The target was 3'(2'),5'-bisphosphate nucleotidase CysQ from Campylobacter, and the binder was a nanobody of 114 residues. Every pose and every outcome below was computed, not measured: the effect of each sequence change was inferred from how a structure prediction model scored the resulting interface.

Target sequence: MKNTDDLLTLAKVAALAAGEQIKEHYENFTLTLKADRSPLTSADLAANEAIIKILSQSDLPVCSEEKILEPKSCENLERFWLVDPLDGTKEFIAKNGEFCVCIALIENERPMLGVIFIPHTNELFYASEGGAFKEILDAKGKILARTNLRQSRQNGKNFILLSHRSKSLKAKSIAAKLSLNHAKIGSAIKFCRLAEGSGGVYARFSPSCLWDNAAGDAIVCFSGGTVVDASTHLPPRYDIKTLSSPHFIALSRENLGLLEPILDLCEDKI

Starting nanobody sequence: QVQLVESGGGLVQVGGSLRLSCVVSGSLSAIITMGWYRQAPGKRREMVADIWVLGKTNYAGSVKGRFTISRDNAKKTSYLQMNNVKPEDTGVYYCRLQLLATYWGQGTQVTVSS

Modelled complex:
């Protein structure tokens, strides 16, 4: 039986391999549109192929944005991988560096481990019950710096994190009523900034998919923060039968006191 | 820098056993594959065995059934157990690992004598 530490190592390896594919396609990529008009690049496809090849060693099902599990494969799943090979394809095309690789292992509809790799800055975030960490790597995978995300820190920020193209009046209203400054960051990198204390709040009131959020959920929660479904007030469930995520609130550990005020503001009051 | 340090080489009699180890010196985030290559005098360097992060292995046909590769992810170490060695196993054995780049050790001599 493969233990959690080995599965986390496998996920780290997969994320780094995907990151190399993304870097190789950064200057020269092909672009197509999916049926829903969202962009797909050769980087997304190459990253997906690299991840599937590596994760196959676990003999666990893999559900990725670029290769969704067949309906029969979704029945009675106890554990499965949930993958976004390149989160922030629009940021990749725009070349602003705010794209990442997301890998999570789901057990009982919750992420038991998660990895986010940011190829542009070589930042690797990973977490499980055993701990939450950030590594800064060189181009060859050598650790230049390693941070324990559970350690005491000063200067935890309370910024509300918004997408560059955010149109959420609700998130901006919450920020105004709680006197929170804004910071704009693309992709699932927002979860990484919560986990390291450089941001405080990520409130999502627009559509998103399970693979966008699972790895970040693990990293935030295992670093001492929280992620809650905005309607149930419970942790979000990652049910493979429903690929969409609920609206959610994610908080850094320094800002857990903001949960109740934010949930009160989320209620539909006329 | 990352360095690979081989040990365990030396003289061994035909039919005997020898265990090579390779320890990664320095801090790597993770390792995709670890493996062993060898080079006999006057020949090209050839793959002997490799092992992936969850233990999946590949062997050269000439050593299959006689050699066993293993790895310890926590210690970032690989082992090559060489059993029933033959004269053609003589050569310099190089540790190899791959993450975002390929890294090679300096090599360790294995000499099989009758």
């Amino acid at each position: 039986m493969k233990n959690t530490d080995d599965l986390l190592t496998l996920a780290k390896v997969a994320a780094l391999a995907a990151g190399e594919q993304i870097k190789e396609h950064y200057e020269n990529f092909t672009l197509t549109l999916k049926a829903d008009r969202s962009p797909l690049t050769s980087a997304d496809l190459a990253a997906n192929e690299a991840i599937i090849k590596i994760l196959s060693q676990s003999d666990l099902p893999v559900c990725s944005e670029e290769k969704i599990l067949e309906p029969k494969s979704c029945e009675n799943l106890e554990r499965f991988w949930l993958v976004d090979p390149l989160d922030g394809t629009k940021e990749f095309i725009a070349k602003n560096g705010e794209f990442c690789v997301c890998i999570a292992l789901i057990e009982n509809e919750r992420p038991m481990l998660g990895v986010i790799f940011i190829p542009h800055t070589n930042e690797l975030f990973y977490a499980s019950e055993g701990g939450a960490f950030k590594e800064i790597l060189d181009a060859k995978g050598k650790i230049l710096a390693r941070t324990n995300l559970r350690q005491s820190r000063q200067n935890g920020k309370n910024f509300i994190l918004l997408s560059h193209r955010s149109k959420s009046l609700k998130a901006k209203s919450i920020a105004a009523k709680l006197s929170l400054n804004h910071a704009k960051i693309g992709s699932a990198i927002k979860f990484c900034r919560l986990a390291e204390g450089s941001g405080g709040v990520y409130a999502r009131f627009s559509p998103s998919c399970l693979w966008d959020n699972a790895a970040g959920d693990a990293i935030v929660c295992f670093s001492g923060g929280t992620v809650v479904d905005a309607s149930t007030h419970l942790p979000p469930r990652y049910d493979i039968k429903t690929l969409s995520s609920p609206h959610f609130i994610a908080l850094s550990r320094e800002n857990l006191g903001l949960l109740e005020p934010i949930l009160d503001l989320c209620e539909d009051k006329i | 820098q990352v360095q690979l340090v081989e040990s365990g080489g030396g003289l061994v009699q035909v039919g005997g056993s020898l265990r090579l180890s390779c320890v990664v010196s320095g801090s790597l985030s993770a390792i995709i594959t670890m493996g062993w290559y060898r080079q006999a005098p006057g020949k090209r360097r050839e793959m002997v065995a490799d092992i992936w992060v969850l233990g999946k292995t590949n062997y050269a046909g000439s050593v299959k059934g006689r050699f066993t590769i293993s790895r310890d992810n926590a210690k970032k170490t690989s082992y090559l157990q060489m059993n029933n060695v033959k004269p053609e196993d003589t050569g310099v054995y190089y540790c190899r690992l791959q993450l975002l780049a390929t890294y090679w050790g300096q090599g360790t001599q294995v000499t099989v004598s009758s």

In its predicted pose, the starting design sat against the target's helical surface and a neighboring loop, using all three CDRs. From CDR1, S27 shared a backbone-backbone hydrogen bond with target I143, and S29 did several jobs at once: its backbone bonded to K12 and to the backbone of G141, its side chain bonded to E135, and it also touched L137. L28 lay against K142, as did the framework residue V2, and I32 met V13. From CDR2, W52 touched Q57, V53 met T9 and L10, and L54 sat among K2, D6, L10, Q57 and S58 while its backbone bonded to Q57. From CDR3, L99 rested on L16 and G141, L100 reached L16, E20, A139 and K140, A101 touched K140, and the side chain of Y103 bonded to the backbone of K140. This design was the first lead.

The first candidate carried L28I + S29P, two neighboring CDR1 replacements. It ranked much lower than the current lead, which stayed in place. No binding pose could be predicted with confidence, so the new contacts of I28 and P29 could not be read. In the lead, L28 touched K142 and S29 held its bonds to K12, E135 and G141. Proline has no hydroxyl with which to replace serine's side-chain bond to E135, which probably hurt, although the pair was not separated and L28I may have contributed.

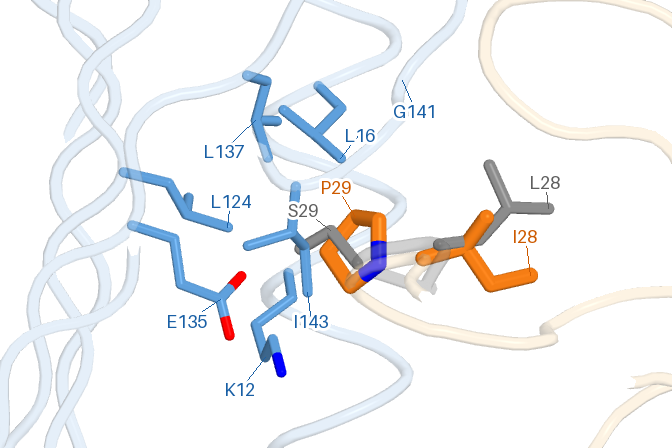
Close-up of S29P and L28I, with the old side chains in gray, the new ones in orange and target residues including K12, E135, L137, G141 and I143 in blue. These views use one predicted model apiece and draw its polar contacts as dashes; the discussion ignores those that don't recur across predictions.

The next candidate joined S27A in CDR1 to L54F in CDR2. It was disfavored by the calculation, by a plain margin, and the lead was kept. A27 preserved both the backbone pairing with I143 and the contact with that residue. F54 still lay among K2, D6, L10, Q57 and S58 and added L7, but the backbone hydrogen bond from position 54 to Q57 was gone. The larger aromatic ring may have fitted at the expense of that bond. This is only an inference, and S27A cannot be cleared entirely.

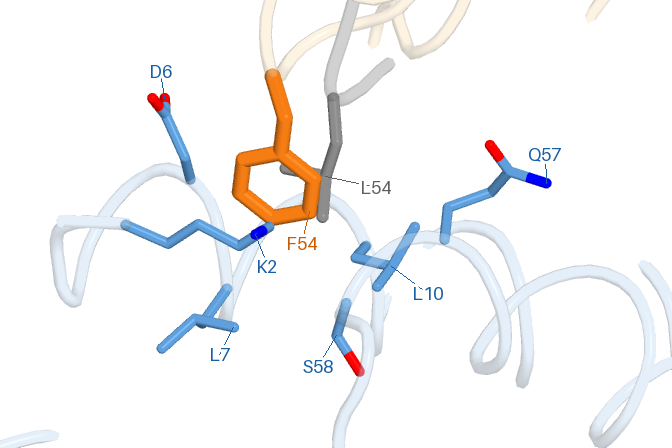
Close-up of L54F beside target residues K2, D6, L7, L10, Q57 and S58.

L28Y + L54I followed, again pairing CDR1 with CDR2. This candidate was predicted to destabilize the complex strongly, and the lead did not change. The prediction settled on no reliable pose, leaving no contacts to compare for Y28 or I54. What had been at stake was L28's touch on K142 and L54's broad contact with K2, D6, L10, Q57 and S58. Isoleucine is as greasy as leucine and differs only in shape, so polarity cannot explain any part played by L54I. Nothing in the contacts shows which replacement did the damage.

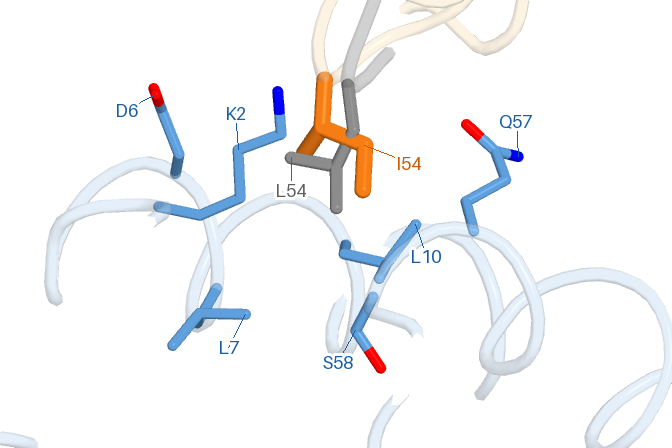
Close-up of L54I with target residues K2, D6, L7, L10, Q57 and S58.

Next came S27I + A101Y, one replacement in CDR1 and one in CDR3. The candidate ranked far below the lead, which was retained. Once more the predicted placement was too uncertain to interpret. In the lead, S27 paired with I143 through the backbone, and the small A101 rested on K140. Tyrosine is much bulkier than alanine, so crowding near K140 is a reasonable suspicion, but S27I was changed at the same time and the two effects remain mixed.

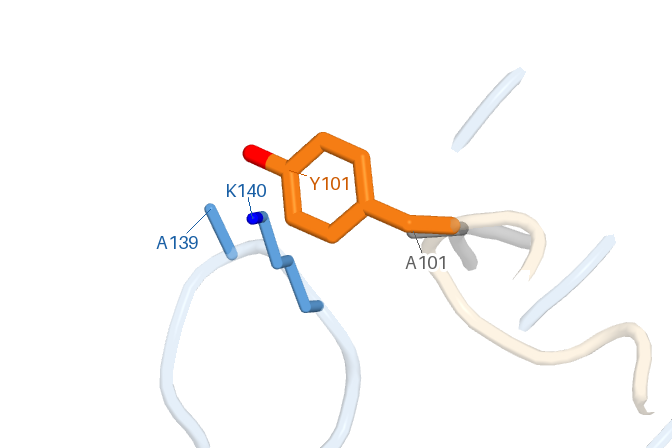
Close-up of A101Y, laid onto the earlier design's pose, near target residues A139 and K140.

I32L was tried alone, in CDR1. It ranked higher than the lead and was carried forward, so the current lead now had L32. The new leucine met V13 just as the isoleucine had. Elsewhere, L99 gained a contact with V13, while V2 and L28 both lost theirs with K142. Leucine and isoleucine match in size and greasiness, so the gain probably came from a better fit of shape around V13, though the contacts at position 32 itself do not prove it.

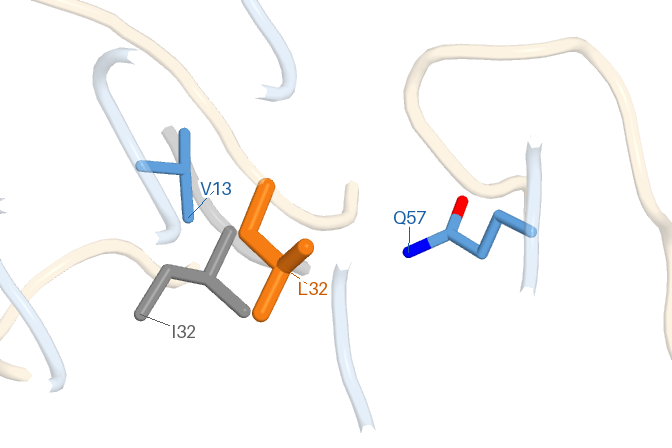
Close-up of I32L with target residues V13 and Q57.

On this new lead, S27T + S29G altered two CDR1 positions. The calculation strongly disfavored the pair, and the lead with L32 stood. T27 kept the backbone pairing with I143 and added a side-chain hydrogen bond to that residue's backbone. G29 kept only the backbone pairing with G141. It lost the backbone bond to K12, the side-chain bonds to K12 and E135, and the contact with L137. Further off, L99 no longer touched V13 or L16. Glycine has no side chain to bond with K12 or E135, which likely explains much of the drop, though T27 was present too.

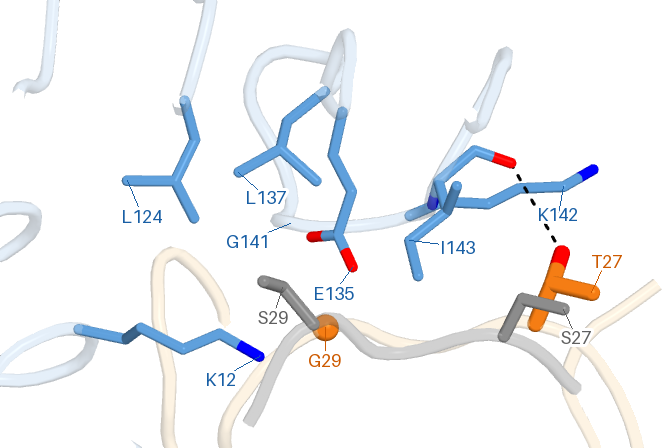
Close-up of S29G and S27T near target residues K12, E135, L137, G141, K142 and I143.

L100F was a single replacement in CDR3. It was predicted to destabilize the complex, plainly but not drastically, and was not carried forward. The phenylalanine kept the leucine's contacts with L16, E20 and K140 and added A139 and G141. By count of neighbors it should have done well, so the contacts do not explain the result. An aromatic ring is bulkier than leucine's side chain, and some strain in fitting it is possible.

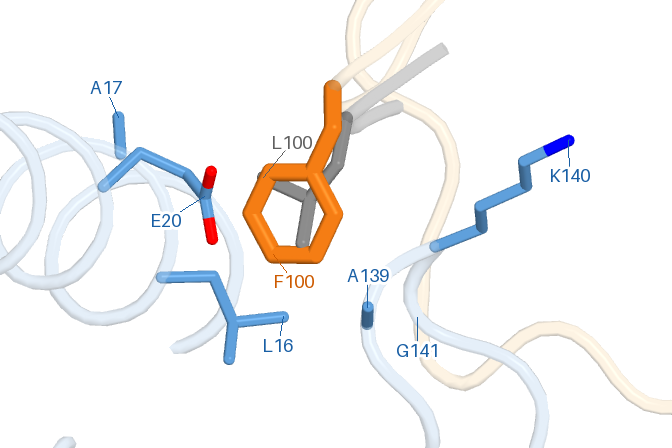
Close-up of L100F among target residues L16, A17, E20, A139, K140 and G141.

W52L + V53Y replaced two adjacent CDR2 residues. This candidate ranked far lower, leaving the lead as it was. L52 still touched Q57, as the tryptophan had. Y53 gave up L10, kept T9, and gained a contact with D6 and a backbone hydrogen bond to Q57. Around them, L54 lost S58, the framework residue N73 lost its hydrogen bond to D6, and L99 lost V13. Tyrosine is larger and more polar than valine, which may have suited the greasy L10 less well, but the two replacements were not tested apart here.

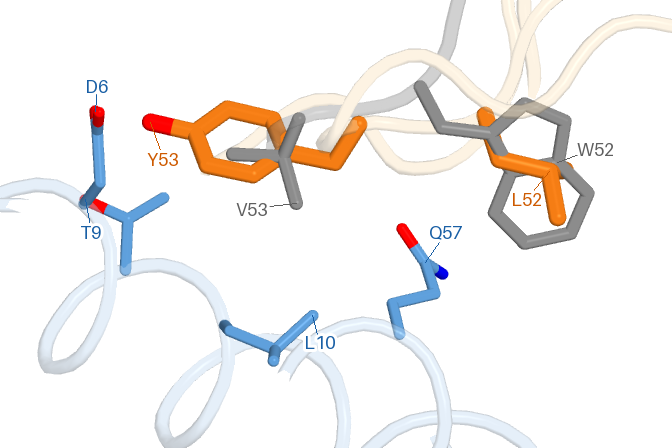
Close-up of V53Y and W52L with target residues D6, T9, L10 and Q57.

S27G + A30R returned to CDR1. The pair was heavily disfavored by the calculation, and the lead was unchanged. No trustworthy pose emerged for the new residues. Before the change, S27 was anchored on I143, and A30 only just reached T9 and V13. Arginine would have brought a long, positively charged side chain close to greasy V13 and to the like-charged K12, a likely source of trouble, though S27G cannot be excluded.

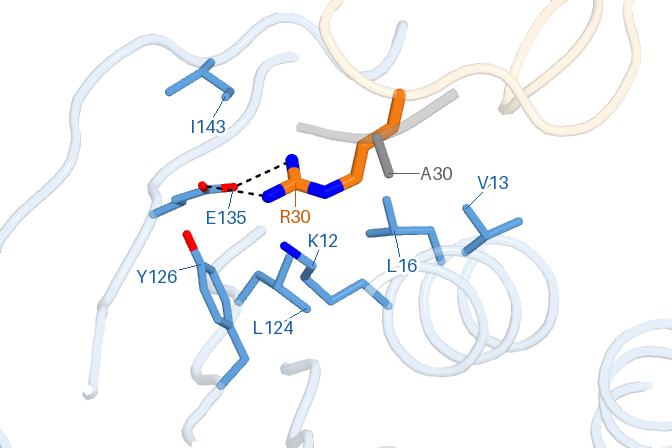
Close-up of A30R with target residues including K12, V13, L16, E135 and I143.

S29N + L99P put one replacement in CDR1 and one in CDR3. The candidate fell far below the lead and was dropped. Its pose was not predicted with confidence either. In the lead, S29 bonded to K12, E135 and G141, and L99 lay on V13, L16 and G141. Asparagine can still form hydrogen bonds, so lost polarity is not an obvious reason at position 29. Proline is rigid and may have disturbed the CDR3 loop, but that is a guess for a pair that was never separated.

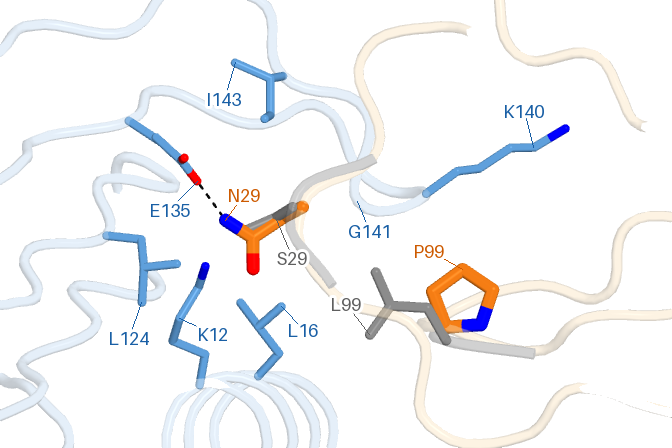
Close-up of S29N and L99P with target residues including K12, L16, E135, G141 and I143.

W52L + L99F combined the CDR2 leucine seen earlier with a new aromatic residue in CDR3. The candidate was favored by the calculation, ranking above the lead, and both replacements were carried forward. L52 kept the contact with Q57. F99 held V13 and L16, exchanged G141 for A17, and so lay wholly against greasy helix residues. L28 regained K142, while L100 lost L16. A greasy ring suits V13, L16 and A17, which may account for part of the gain, but the share owed to each replacement is unknown.

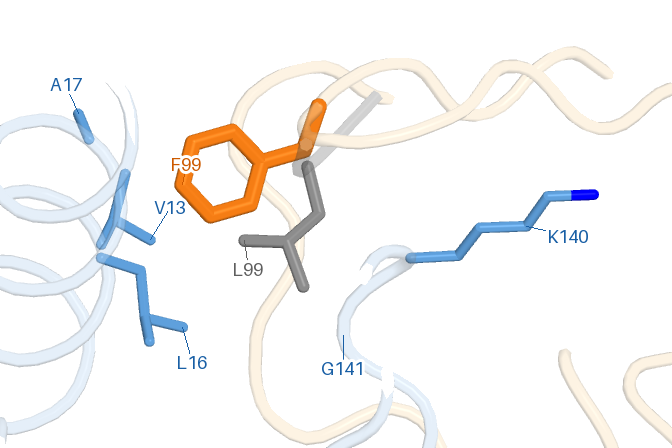
Close-up of L99F with target residues V13, L16, A17, K140 and G141.

L54E was tested alone on this new lead. It was predicted to destabilize the complex severely, and L54 was kept. The prediction gave no dependable pose. The leucine had touched K2, D6, L10, Q57 and S58, with backbone bonds to K2 and Q57. Glutamate put a negative charge where a greasy side chain had met L10, and close to the equally negative D6. That is a likely cost, and the positive charge of K2 was evidently not enough to offset it in the calculation.

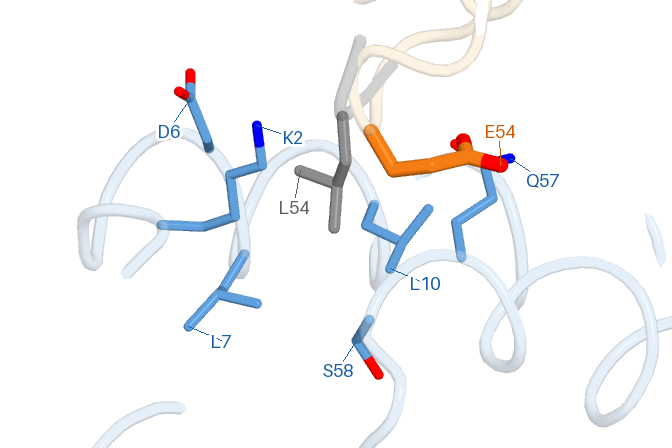
Close-up of L54E, laid onto the earlier design's pose, among target residues K2, D6, L7, L10, Q57 and S58.

L52F + A101G changed CDR2 and CDR3 together. The candidate ranked much lower, and the lead held. F52 still touched Q57, while G101 had no lasting contact where A101 had rested on K140. Glycine lacks even alanine's small methyl group, which fits the lost contact. Whether that loss or the aromatic ring at position 52 mattered more could not be told.

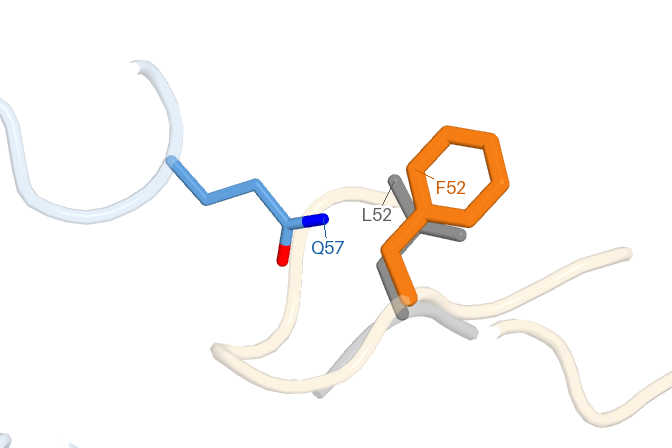
Close-up of L52F with target residue Q57.

A30L + Y103F enlarged a CDR1 residue and removed a hydroxyl from CDR3. The calculation disfavored the pair by a wide margin, so neither was kept. L30 gained firm contacts with K12, V13 and L16, where A30 had only grazed K12 and V13. F103 lost the slight touch that Y103 had on K140, and the backbone bond from S29 to K12 disappeared. The extra bulk at position 30 may have disturbed that neighboring bond, but Y103F remains a possible contributor.

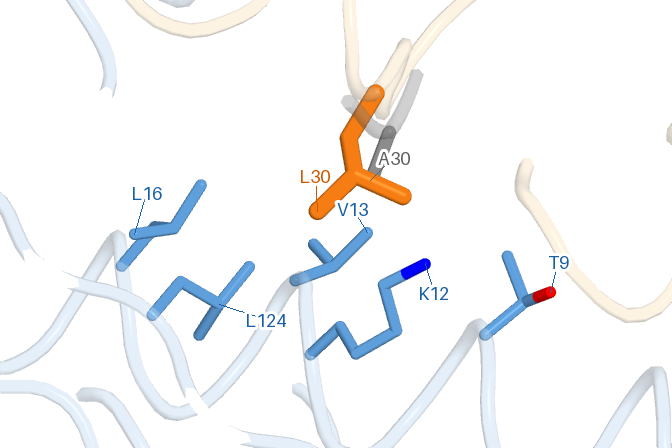
Close-up of A30L with target residues T9, K12, V13, L16 and L124.

I31L + Y103E again touched CDR1 and CDR3. The candidate ranked far lower, and the lead was retained. Its pose could not be predicted reliably. Both original residues sat at the edge of the interface, I31 by V13 and Y103 by K140. A glutamate near a lysine would ordinarily be welcome, so charge does not explain the result, and the contacts offer no other reason.

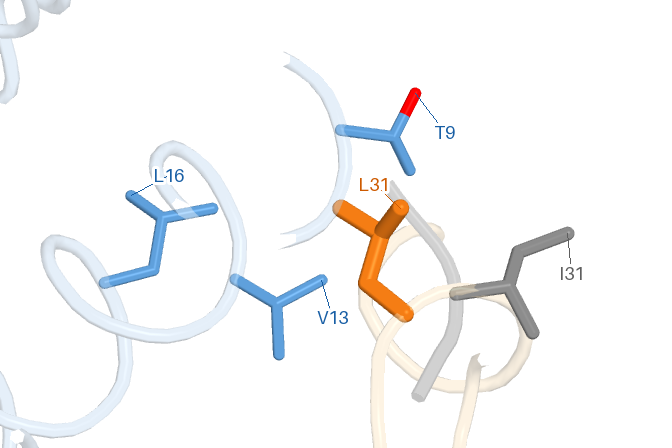
Close-up of I31L with target residues T9, V13 and L16.

The best design overall was therefore the lead carrying I32L, W52L and L99F, which ranked far above the starting design in the calculation.

Final nanobody sequence: QVQLVESGGGLVQVGGSLRLSCVVSGSLSAILTMGWYRQAPGKRREMVADILVLGKTNYAGSVKGRFTISRDNAKKTSYLQMNNVKPEDTGVYYCRLQFLATYWGQGTQVTVSS

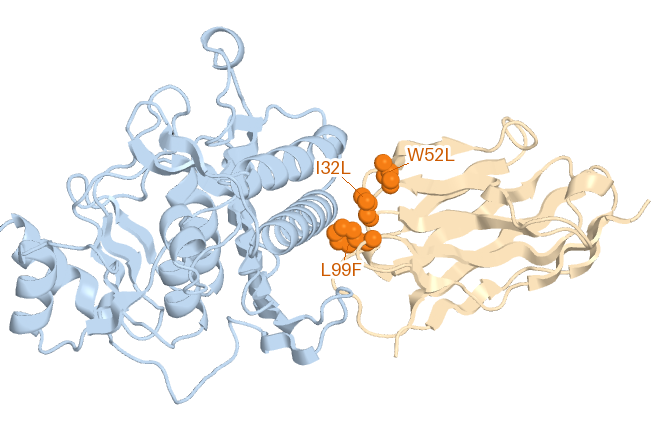
The whole final complex, with the target in pale blue, the binder in pale orange and the side chains that differ from the start as orange spheres.

Taken together, the predictions favor a binder that lays greasy side chains along the target's helices and anchors its CDR1 backbone on the nearby loop. Leucine at 32 against V13 has the clearest support, having been tested alone. Phenylalanine at 99, over V13, L16 and A17, and leucine at 52, beside Q57, were favored only as a pair. Leucine is the best choice seen at 54, among K2, D6, L10, Q57 and S58: glutamate ranked far lower by itself, while phenylalanine and isoleucine ranked lower in company. At 100, leucine was preferred to phenylalanine in a direct test.

Serine at 29 is worth keeping for its bonds to K12, E135 and G141, since proline, glycine and asparagine all appeared in disfavored pairs. The same caution covers S27, which pairs with I143, small A30 near V13, V53 over T9 and L10, and A101 on K140. Every replacement tried at these positions ranked lower, but always alongside another change. The predictions advise most clearly against an acidic side chain at 54, and they also show that added contacts, as with L100F, do not guarantee a better design.